The target was a DUF4224 domain-containing protein.

Target sequence: MNFTITEAEVIRLTGYSRQQLRRLRQGFAQNKGGKEYVADPVLRQGIDWQRYGRAVLYNDCVIGLLMIRKDGA

Starting antibody Fv, with heavy (H:) and light (L:) residues numbered sequentially along each chain and target residues left unprefixed: VH: EVQLVESGGGLVQPGGSLRLSCAASGFDVYDSINHWVRQAPGKGLEWVASIVPSRSAISYADSVKGRFTISADTSKNTAYLQMNSLRAEDTAVYYCARWKLPEPLLSPFIPPERDEYWGQGTLVTVSS VL: DIQMTQSPSSLSASVGDRVTITCRASQSINYKLAWYQQKPGKAPKLLIYSAINLQSGVPSRFSGSRSGTDFTLTISSLQPEDFATYYCQQEKIIPYTFGQGTKVEIK

In silico complex, binder last:
């Protein structure tokens, strides 16, 4: 599996912000009604993205996946 | 009514081969993380391999790399584990597990439940 | 590889007891940890995912918590159907390693 797409390129092609992509990769903690839970990540390490040193590279399938959702259906 | 059914287990000599199948109704192999997890008699759980067909992603445990091949046939909604060069330490019940990948949303919020399913397991015995 | 050290390996408890099982990850896995219950002859059943999220259909007496790389599964009041073996699994990065398991037995 090849992770060849830079995060800058994902941002440019899909319009997602770096912060939005981080949330999709990592999930995030929430508190609802006094209970804490963690939103599970949508993009999974080793499947949709991988870290190479300080850089994050994406599987090219991610572009199509995110563009469909950004366009509203 | 999601149901995963493993098949293909049996008794085989060291150095032999077996092919395991994990068939499902309803729950799509294509857009899922498809896992094989094994459990040797009296021992704990060990992750073996994963395939995500929609992502062209395949991964193996070091203990099976080069000997086992995971694959999927979307037309049959089935994942496979081809096991070659079998060794005694491969003796285990093999479970398939499948969890559906969430769709990305403009809001990256994920519901607090995971769509995850397991089969009942198939026994592989490697013995002379 | 990330090692998951689970303790204790077994414990005996009575119905109604509070039971605590721990897992320690050898490096940071954030919240990427699941807890499974397994009964003899059966497949594992997911209880908790992302360290703290209770899976749908799992009784509220089960809870998970995290402190750094230490993770805890708690059963607040043990019931007869809870006698089983429990496993943690890290899901941050391949290989998705399991803890060794904790067998919970009736006293």
């Amino acid at each position: 599996m090849n992770f060849t797409i830079t995060e800058a390129e994902v941002i440019r092609l899909t319009g997602y912000s770096r912060q939005q992509l981080r949330r999709l990769r990592q999930g995030f903690a929430q508190n609802k009604g006094g209970k804490e839970y963690v939103a599970d990540p949508v993009l999974r390490q080793g499947i949709d993205w991988q870290r190479y040193g300080r850089a994050v590279l994406y599987n090219d399938c991610v572009i199509g996946l995110l563009m469909i959702r950004k366009d509203g259906a | 009514e999601v149901q995963l059914v493993e098949s293909g287990g049996g008794l085989v000599q060291p150095g032999g081969s077996l092919r395991l199948s994990c068939a499902a109704s309803g729950f799509d192999v294509y857009d899922s993380i498809n896992h094989w997890v094994r459990q040797a008699p009296g021992k704990g759980l060990e992750w073996v391999a994963s395939i995500v067909p929609s992502r062209s992603a395949i991964s193996y445990a070091d203990s099976v790399k080069g000997r086992f091949t995971i694959s999927a046939d979307t037309s049959k909604n089935t994942a496979y584990l081809q096991m070659n060069s079998l060794r005694a330490e491969d003796t285990a019940v093999y479970y398939c597990a499948r969890w559906k990948l969430p769709e990305p949303l403009l809001s990256p919020f994920i519901p607090p439940e995971r769509d995850e399913y397991w089969g009942q397991g198939t026994l592989v015995t490697v013995s002379s | 590889d990330i090692q998951m050290t689970q303790s204790p390996s077994s414990l005996s408890a009575s119905v109604g007891d509070r039971v605590t099982i721990t897992c320690r990850a050898s490096q940071s896995i954030n919240y990427k940890l699941a807890w499974y219950q397994q009964k003899p002859g059966k497949a594992p059943k997911l209880l908790i995912y992302s360290a703290i999220n209770l899976q749908s259909g799992v009784p509220s007496r089960f809870s998970g918590s995290r402190s750094g790389t230490d993770f805890t599964l708690t059963i607040s009041s043990l019931q007869p159907e809870d006698f089983a073996t429990y496993y943690c699994q890290q899901e941050k990065i391949i290989p998705y390693t399991f803890g060794q398991g904790t067998k919970v037995e009736i006293k």

All structures and binding outcomes here were predicted by computer, and none was measured.

The first variant swapped F to Y at position 109 of the heavy chain, in CDR-H3, where H:F109 rested against the target's K32. Predicted binding was essentially unchanged, and the starting design remained the running best. H:Y109 only grazed Q30, while L:K32 picked up contacts with Q26 and the backbone of R25. The ring's packing on target K32 was apparently dispensable or easily offset.

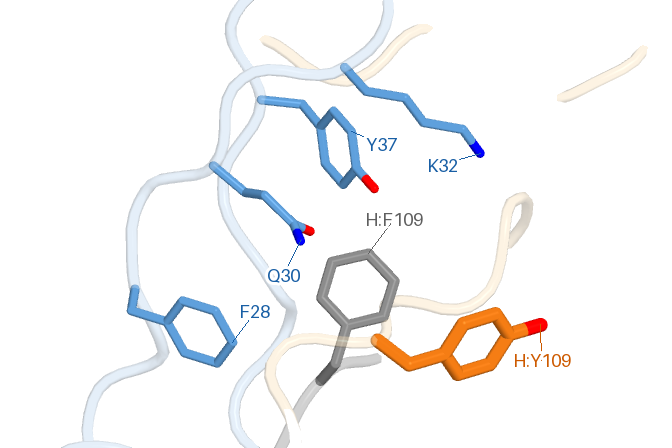
The F to Y swap at H:109 beside target F28, Q30, K32 and Y37, with the old side chain in gray, the new one in orange and target residues in blue. Only one of the repeated predictions is pictured each time, with dashes for its possible hydrogen bonds; a bond that most other predictions lack is treated as absent in the text.

Two swaps came together next: W to Q at position 99 in CDR-H3, and I to T at position 93 in CDR-L3. H:W99 had lain against R44 and L:I93 against Q45, neighbors in a target loop. The calculation disfavored the pair, and both were dropped. The complex could not be modelled reliably. Trading large nonpolar side chains for smaller polar ones may have weakened packing on that loop, but the effects of the two could not be separated.

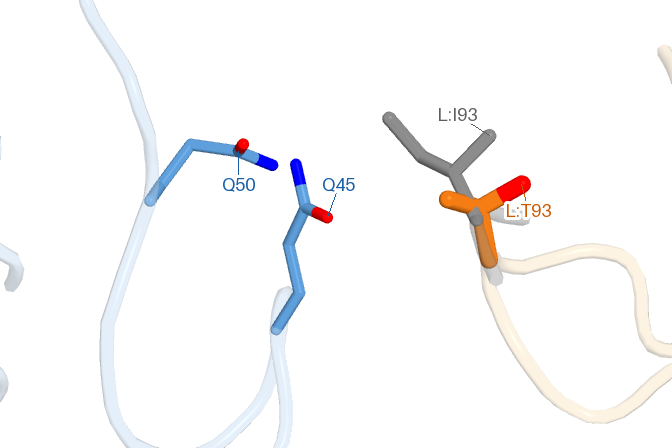
The I to T swap at L:93, shown with target Q45 and Q50.

In CDR-L2, L:N53 made a hydrogen bond to the backbone of V38, in a target strand. With a swap of N to D at position 53, predicted binding was weaker, and N was retained. No dependable placement emerged. Aspartate resembles asparagine in shape but carries a negative charge, which was probably unwelcome along a stretch bearing E36 and D40.

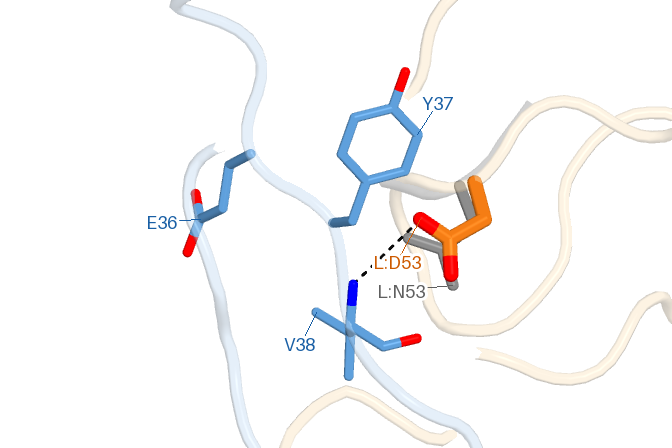
The N to D swap at L:53, alongside target E36, Y37 and V38.

The next variant took L to F at position 106 in CDR-H3, where H:L106 only brushed Y16, Q20 and R69. The calculation showed no real preference, so the running best stood. H:F106 packed against Y16 and K70, and H:I110 settled onto Y37. Why the added contacts brought no benefit was unclear.

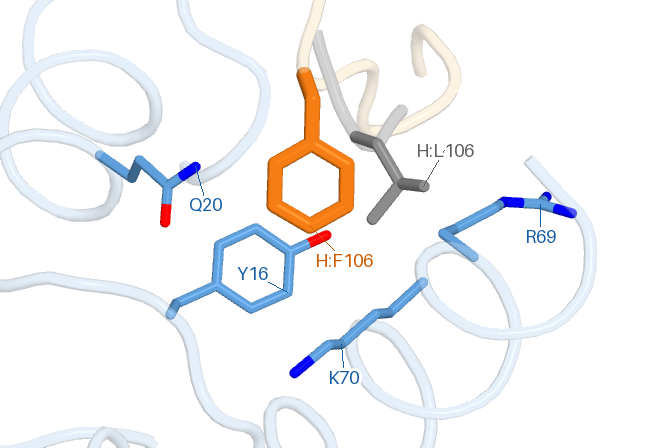
The L to F swap at H:106, with target Y16, Q20, R69 and K70.

Nearby, H:P104 sat against the helical residues L65, L66 and R69. Swapping P to F at position 104 left predicted binding about level, and the proline stayed. H:F104 packed only on L66. A large ring perhaps made up in hydrophobic surface what it lost in fit across the helix.

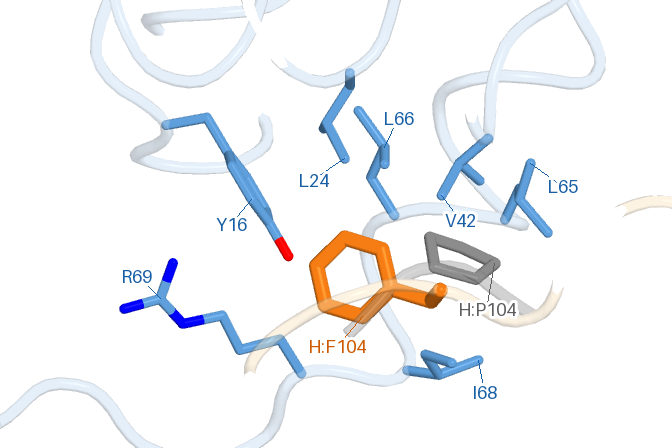
The P to F swap at H:104, among target residues including V42, L65, L66 and R69.

In CDR-H1, I was swapped to D at position 33, where H:I33 had leaned on the target's loop residue I47. This variant was disfavored by the calculation and set aside. Its position on the target was uncertain. A carboxylate pressed against isoleucine would give up water without gaining a polar partner, a likely cost on top of the lost hydrophobic contact.

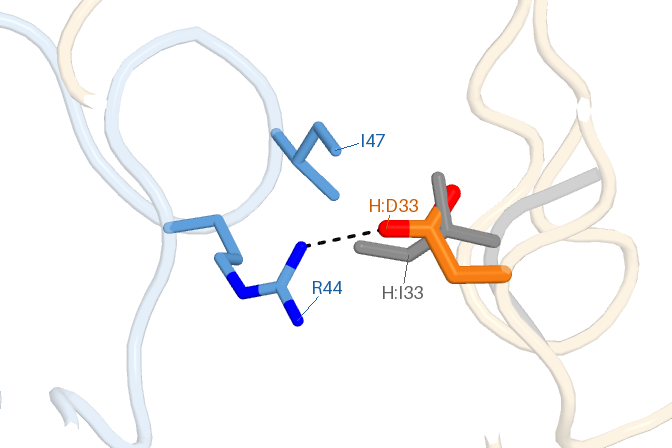
The I to D swap at H:33, next to target R44 and I47.

A swap of Y to L at position 96 in CDR-L3 followed. L:Y96 had made only glancing contact with Q45 and I47. Predicted binding came out weaker, so the tyrosine was kept. The model gave no trustworthy arrangement, and such light contacts did not explain the loss. This position commonly lies where the heavy and light domains meet, so the ring may have supported the shape of the binding site.

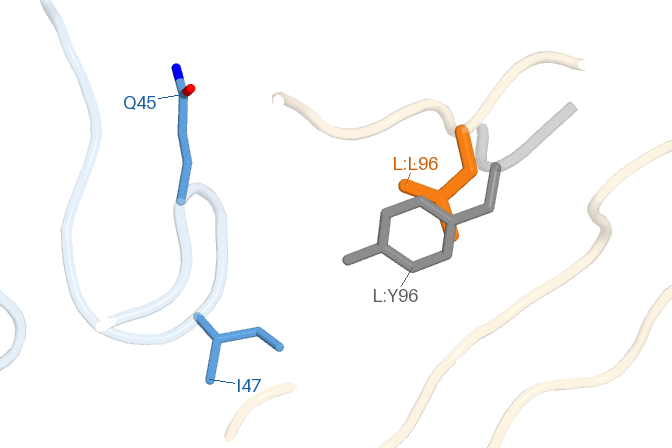
The Y to L swap at L:96, with target Q45 and I47.

Back in CDR-H3, H:P102 packed against V42 in a target loop, and the swap was P to L at position 102. Predicted binding was stronger, and this variant became the running best. H:L102 kept the V42 contact and also reached D40. Leucine extends farther from the backbone than proline and probably covered more of the loop, though freeing the backbone from the proline ring could also have helped.

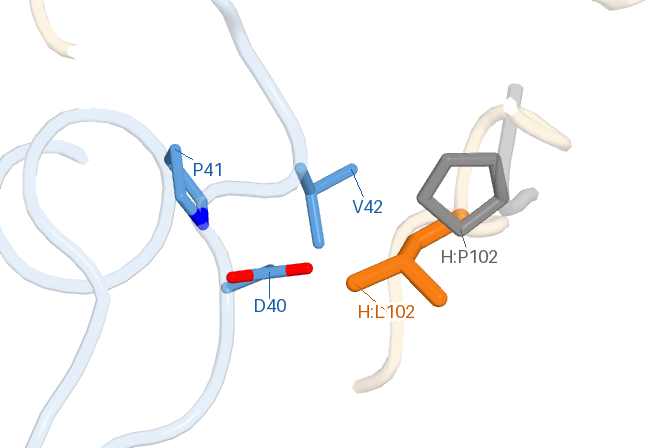
The P to L swap at H:102, beside target D40, P41 and V42.

The following variant combined R to P at position 55 in CDR-H2 with W to Y at position 99 in CDR-H3. H:R55 had formed a salt bridge with D48, packed along I47 and C61, and shared a backbone hydrogen bond with N59, while H:W99 lay on R44. The calculation strongly disfavored the combination, and neither swap was carried forward. No reliable complex was obtained. Proline lacks arginine's charge and reach and constrains the backbone, making it a plausible cause, but the smaller ring at H:99 could have contributed too.

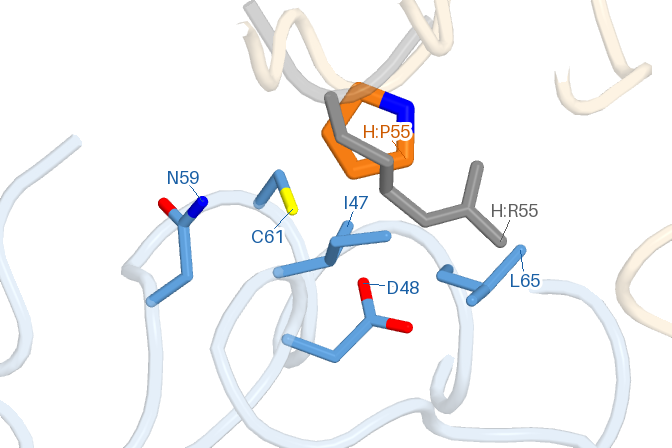
The R to P swap at H:55, overlaid on the earlier design's pose, with target I47, D48, N59 and C61.

F to Y at position 109 in CDR-H3 was then paired with I to F at position 94 in CDR-L3. In the running best, H:F109 just skimmed Q30, and L:I94 lightly touched Q45 and I47. The pair was favored by the calculation, and both swaps entered the running best. L:F94 packed against I47, whereas H:Y109 had no consistent target contact. Elsewhere, H:I110 came onto Y37, and L:K32 lost its hydrogen bond to the Q26 backbone. Fuller hydrophobic cover of I47 was a plausible reason, since H:Y109 alone had been neutral in the starting design. However, L:F94 was never tried by itself, so the gain belonged to the pair.

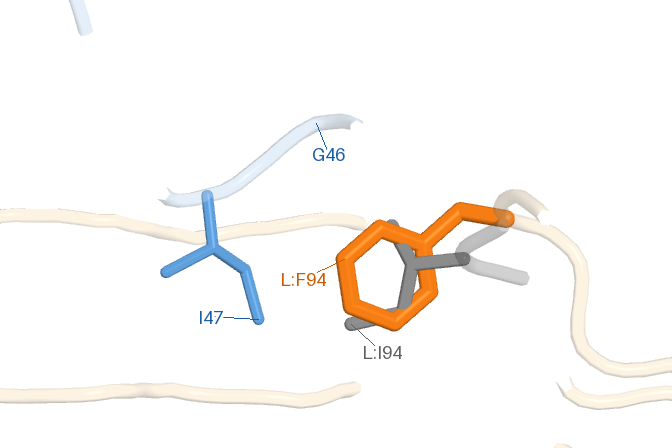
The I to F swap at L:94, shown with target G46 and I47.

In CDR-L1, L:K32 now hydrogen bonded to the R25 backbone and lay against Q26 and P41. A swap of K to I at position 32 gave stronger predicted binding and a new running best. L:I32 held on to P41 alone, and L:E91 gained a backbone hydrogen bond with R44. Packing of H:W99 on R44 and of H:I110 on A39 was lost. A compact nonpolar side chain may have suited the proline ring better than a flexible, charged lysine, although the contacts shifted too widely to single out one cause.

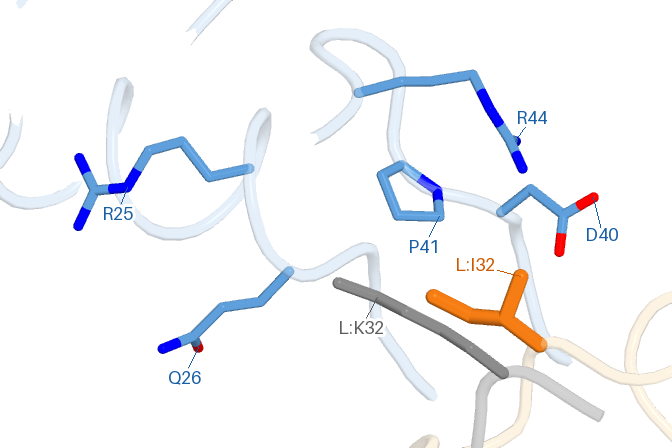
The K to I swap at L:32, with target R25, Q26, D40, P41 and R44.

Another variant took N to I at position 53 in CDR-L2, where L:N53 still bonded to the V38 backbone. Little changed in predicted binding, and the running best kept N. L:I53 made only faint contact with V38, L:S50 stopped packing on that residue, and H:Y109 came against Y37. The hydrogen bond thus seemed replaceable, which pointed to negative charge as the likelier problem with the earlier aspartate.

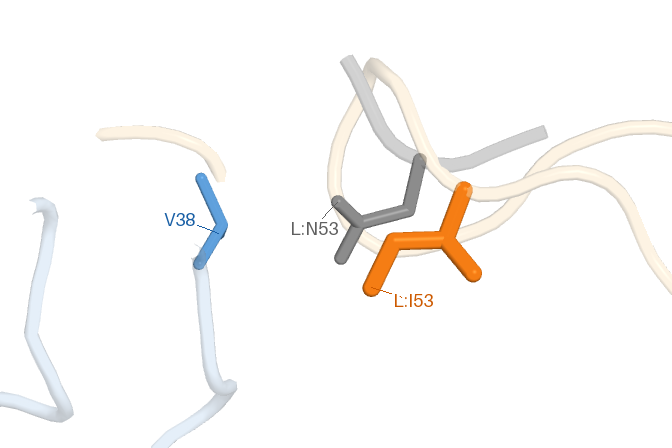
The N to I swap at L:53, next to target V38.

H:R114, in CDR-H3, formed a salt bridge with the target's D40, and it was swapped from R to E at position 114. Predicted binding was much weaker, and the arginine stayed. The model could not place this variant with confidence. Reversing the charge presumably turned attraction into repulsion at D40, which already had the acidic L:E91 close by.

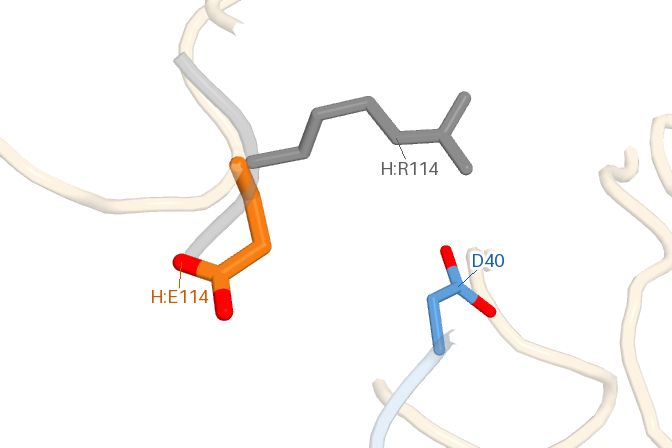
The R to E swap at H:114, overlaid on the earlier design's pose, with target D40.

Also in CDR-H3, E was swapped to I at position 103, where H:E103 had marginal contact with V42. The calculation was largely indifferent, and the swap was not kept. H:I103 was just as peripheral to V42, so its hydrophobic surface probably found little to cover. L:E91 no longer sat close to D40, but easing that like-charge pairing brought no evident gain.

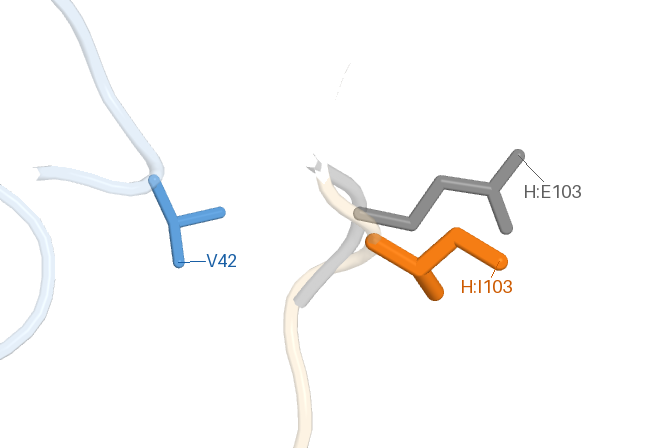
The E to I swap at H:103, beside target V42.

In CDR-H2, H:V52 packed against I47, and the swap was V to L at position 52. The result was weaker predicted binding, leaving the running best as it was. H:L52 still met I47, and H:I110 regained A39, but H:R55 lost its contacts with N59 and C61, and H:L102 came off V42. The longer side chain likely crowded a snug site and displaced its neighbors.

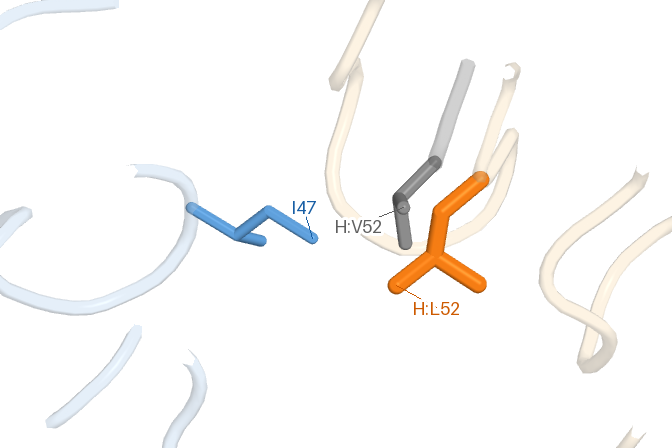
The V to L swap at H:52, with target I47.

A swap of I to N at position 110 in CDR-H3 altered a residue that had packed on the strand residues F28 and Y37. Predicted binding held roughly steady, and the running best retained I. H:N110 made no lasting target contact, suggesting that packing on these aromatic rings had contributed little.

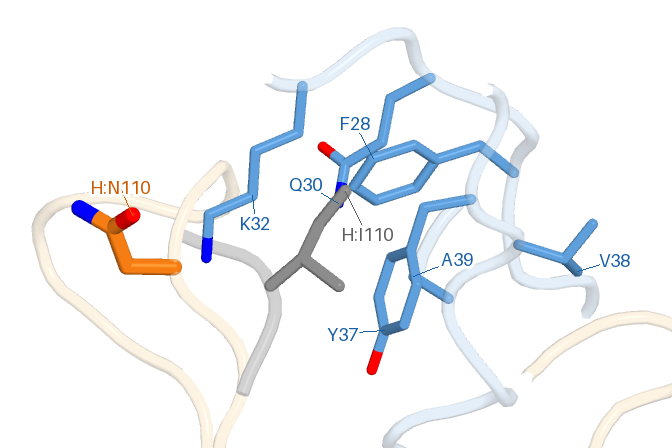
The I to N swap at H:110, among target residues including F28, Y37 and A39.

The overall best carried four swaps: P to L at H:102, F to Y at H:109, I to F at L:94 and K to I at L:32. Its predicted binding was much stronger than that of the starting design, and its interface was modelled with moderate confidence.

Final sequence: VH: EVQLVESGGGLVQPGGSLRLSCAASGFDVYDSINHWVRQAPGKGLEWVASIVPSRSAISYADSVKGRFTISADTSKNTAYLQMNSLRAEDTAVYYCARWKLLEPLLSPYIPPERDEYWGQGTLVTVSS VL: DIQMTQSPSSLSASVGDRVTITCRASQSINYILAWYQQKPGKAPKLLIYSAINLQSGVPSRFSGSRSGTDFTLTISSLQPEDFATYYCQQEKIFPYTFGQGTKVEIK

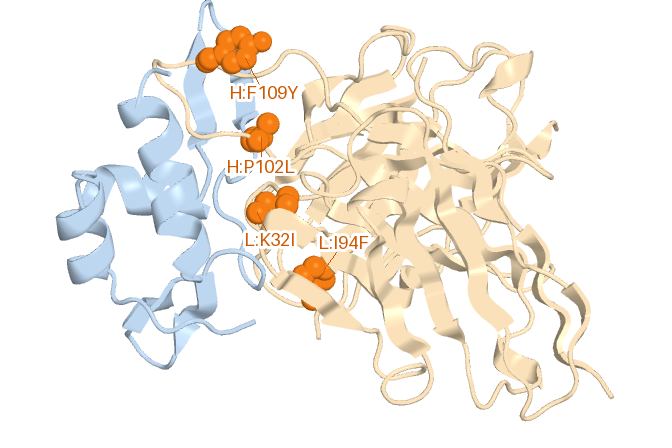
The whole final complex, with the target in pale blue, the binder in pale orange and side chains that differ from the start as orange spheres.

Overall, the predictions favored a binder that gripped the target's loop from D40 to D48 with well-fitted nonpolar side chains and complementary charge. Around I47 that meant I at H:33, V rather than L at H:52, and F at L:94, the last supported only as part of a pair. P41 and V42 were suited by aliphatic partners, I at L:32 and L at H:102. The calculation strongly preferred R over E at H:114, facing D40. H:R55 opposite D48 also looked worth keeping, as did H:W99 and L:I93, though these were only changed in pairs. Along the E36 to V38 strand, L:Y31, L:S50 and L:I52 made contacts that went untested, while L:53 accepted either of the uncharged residues N and I.

The predictions argued against acidic side chains at H:33, L:53 and H:114, extra length at H:52, and trading the ring of L:Y96 for leucine. Single swaps at H:103, H:104, H:106, H:109 and H:110 made little difference, so the calculation gave more reason to refine the fit around the D40 to D48 loop than to add contacts from that part of CDR-H3.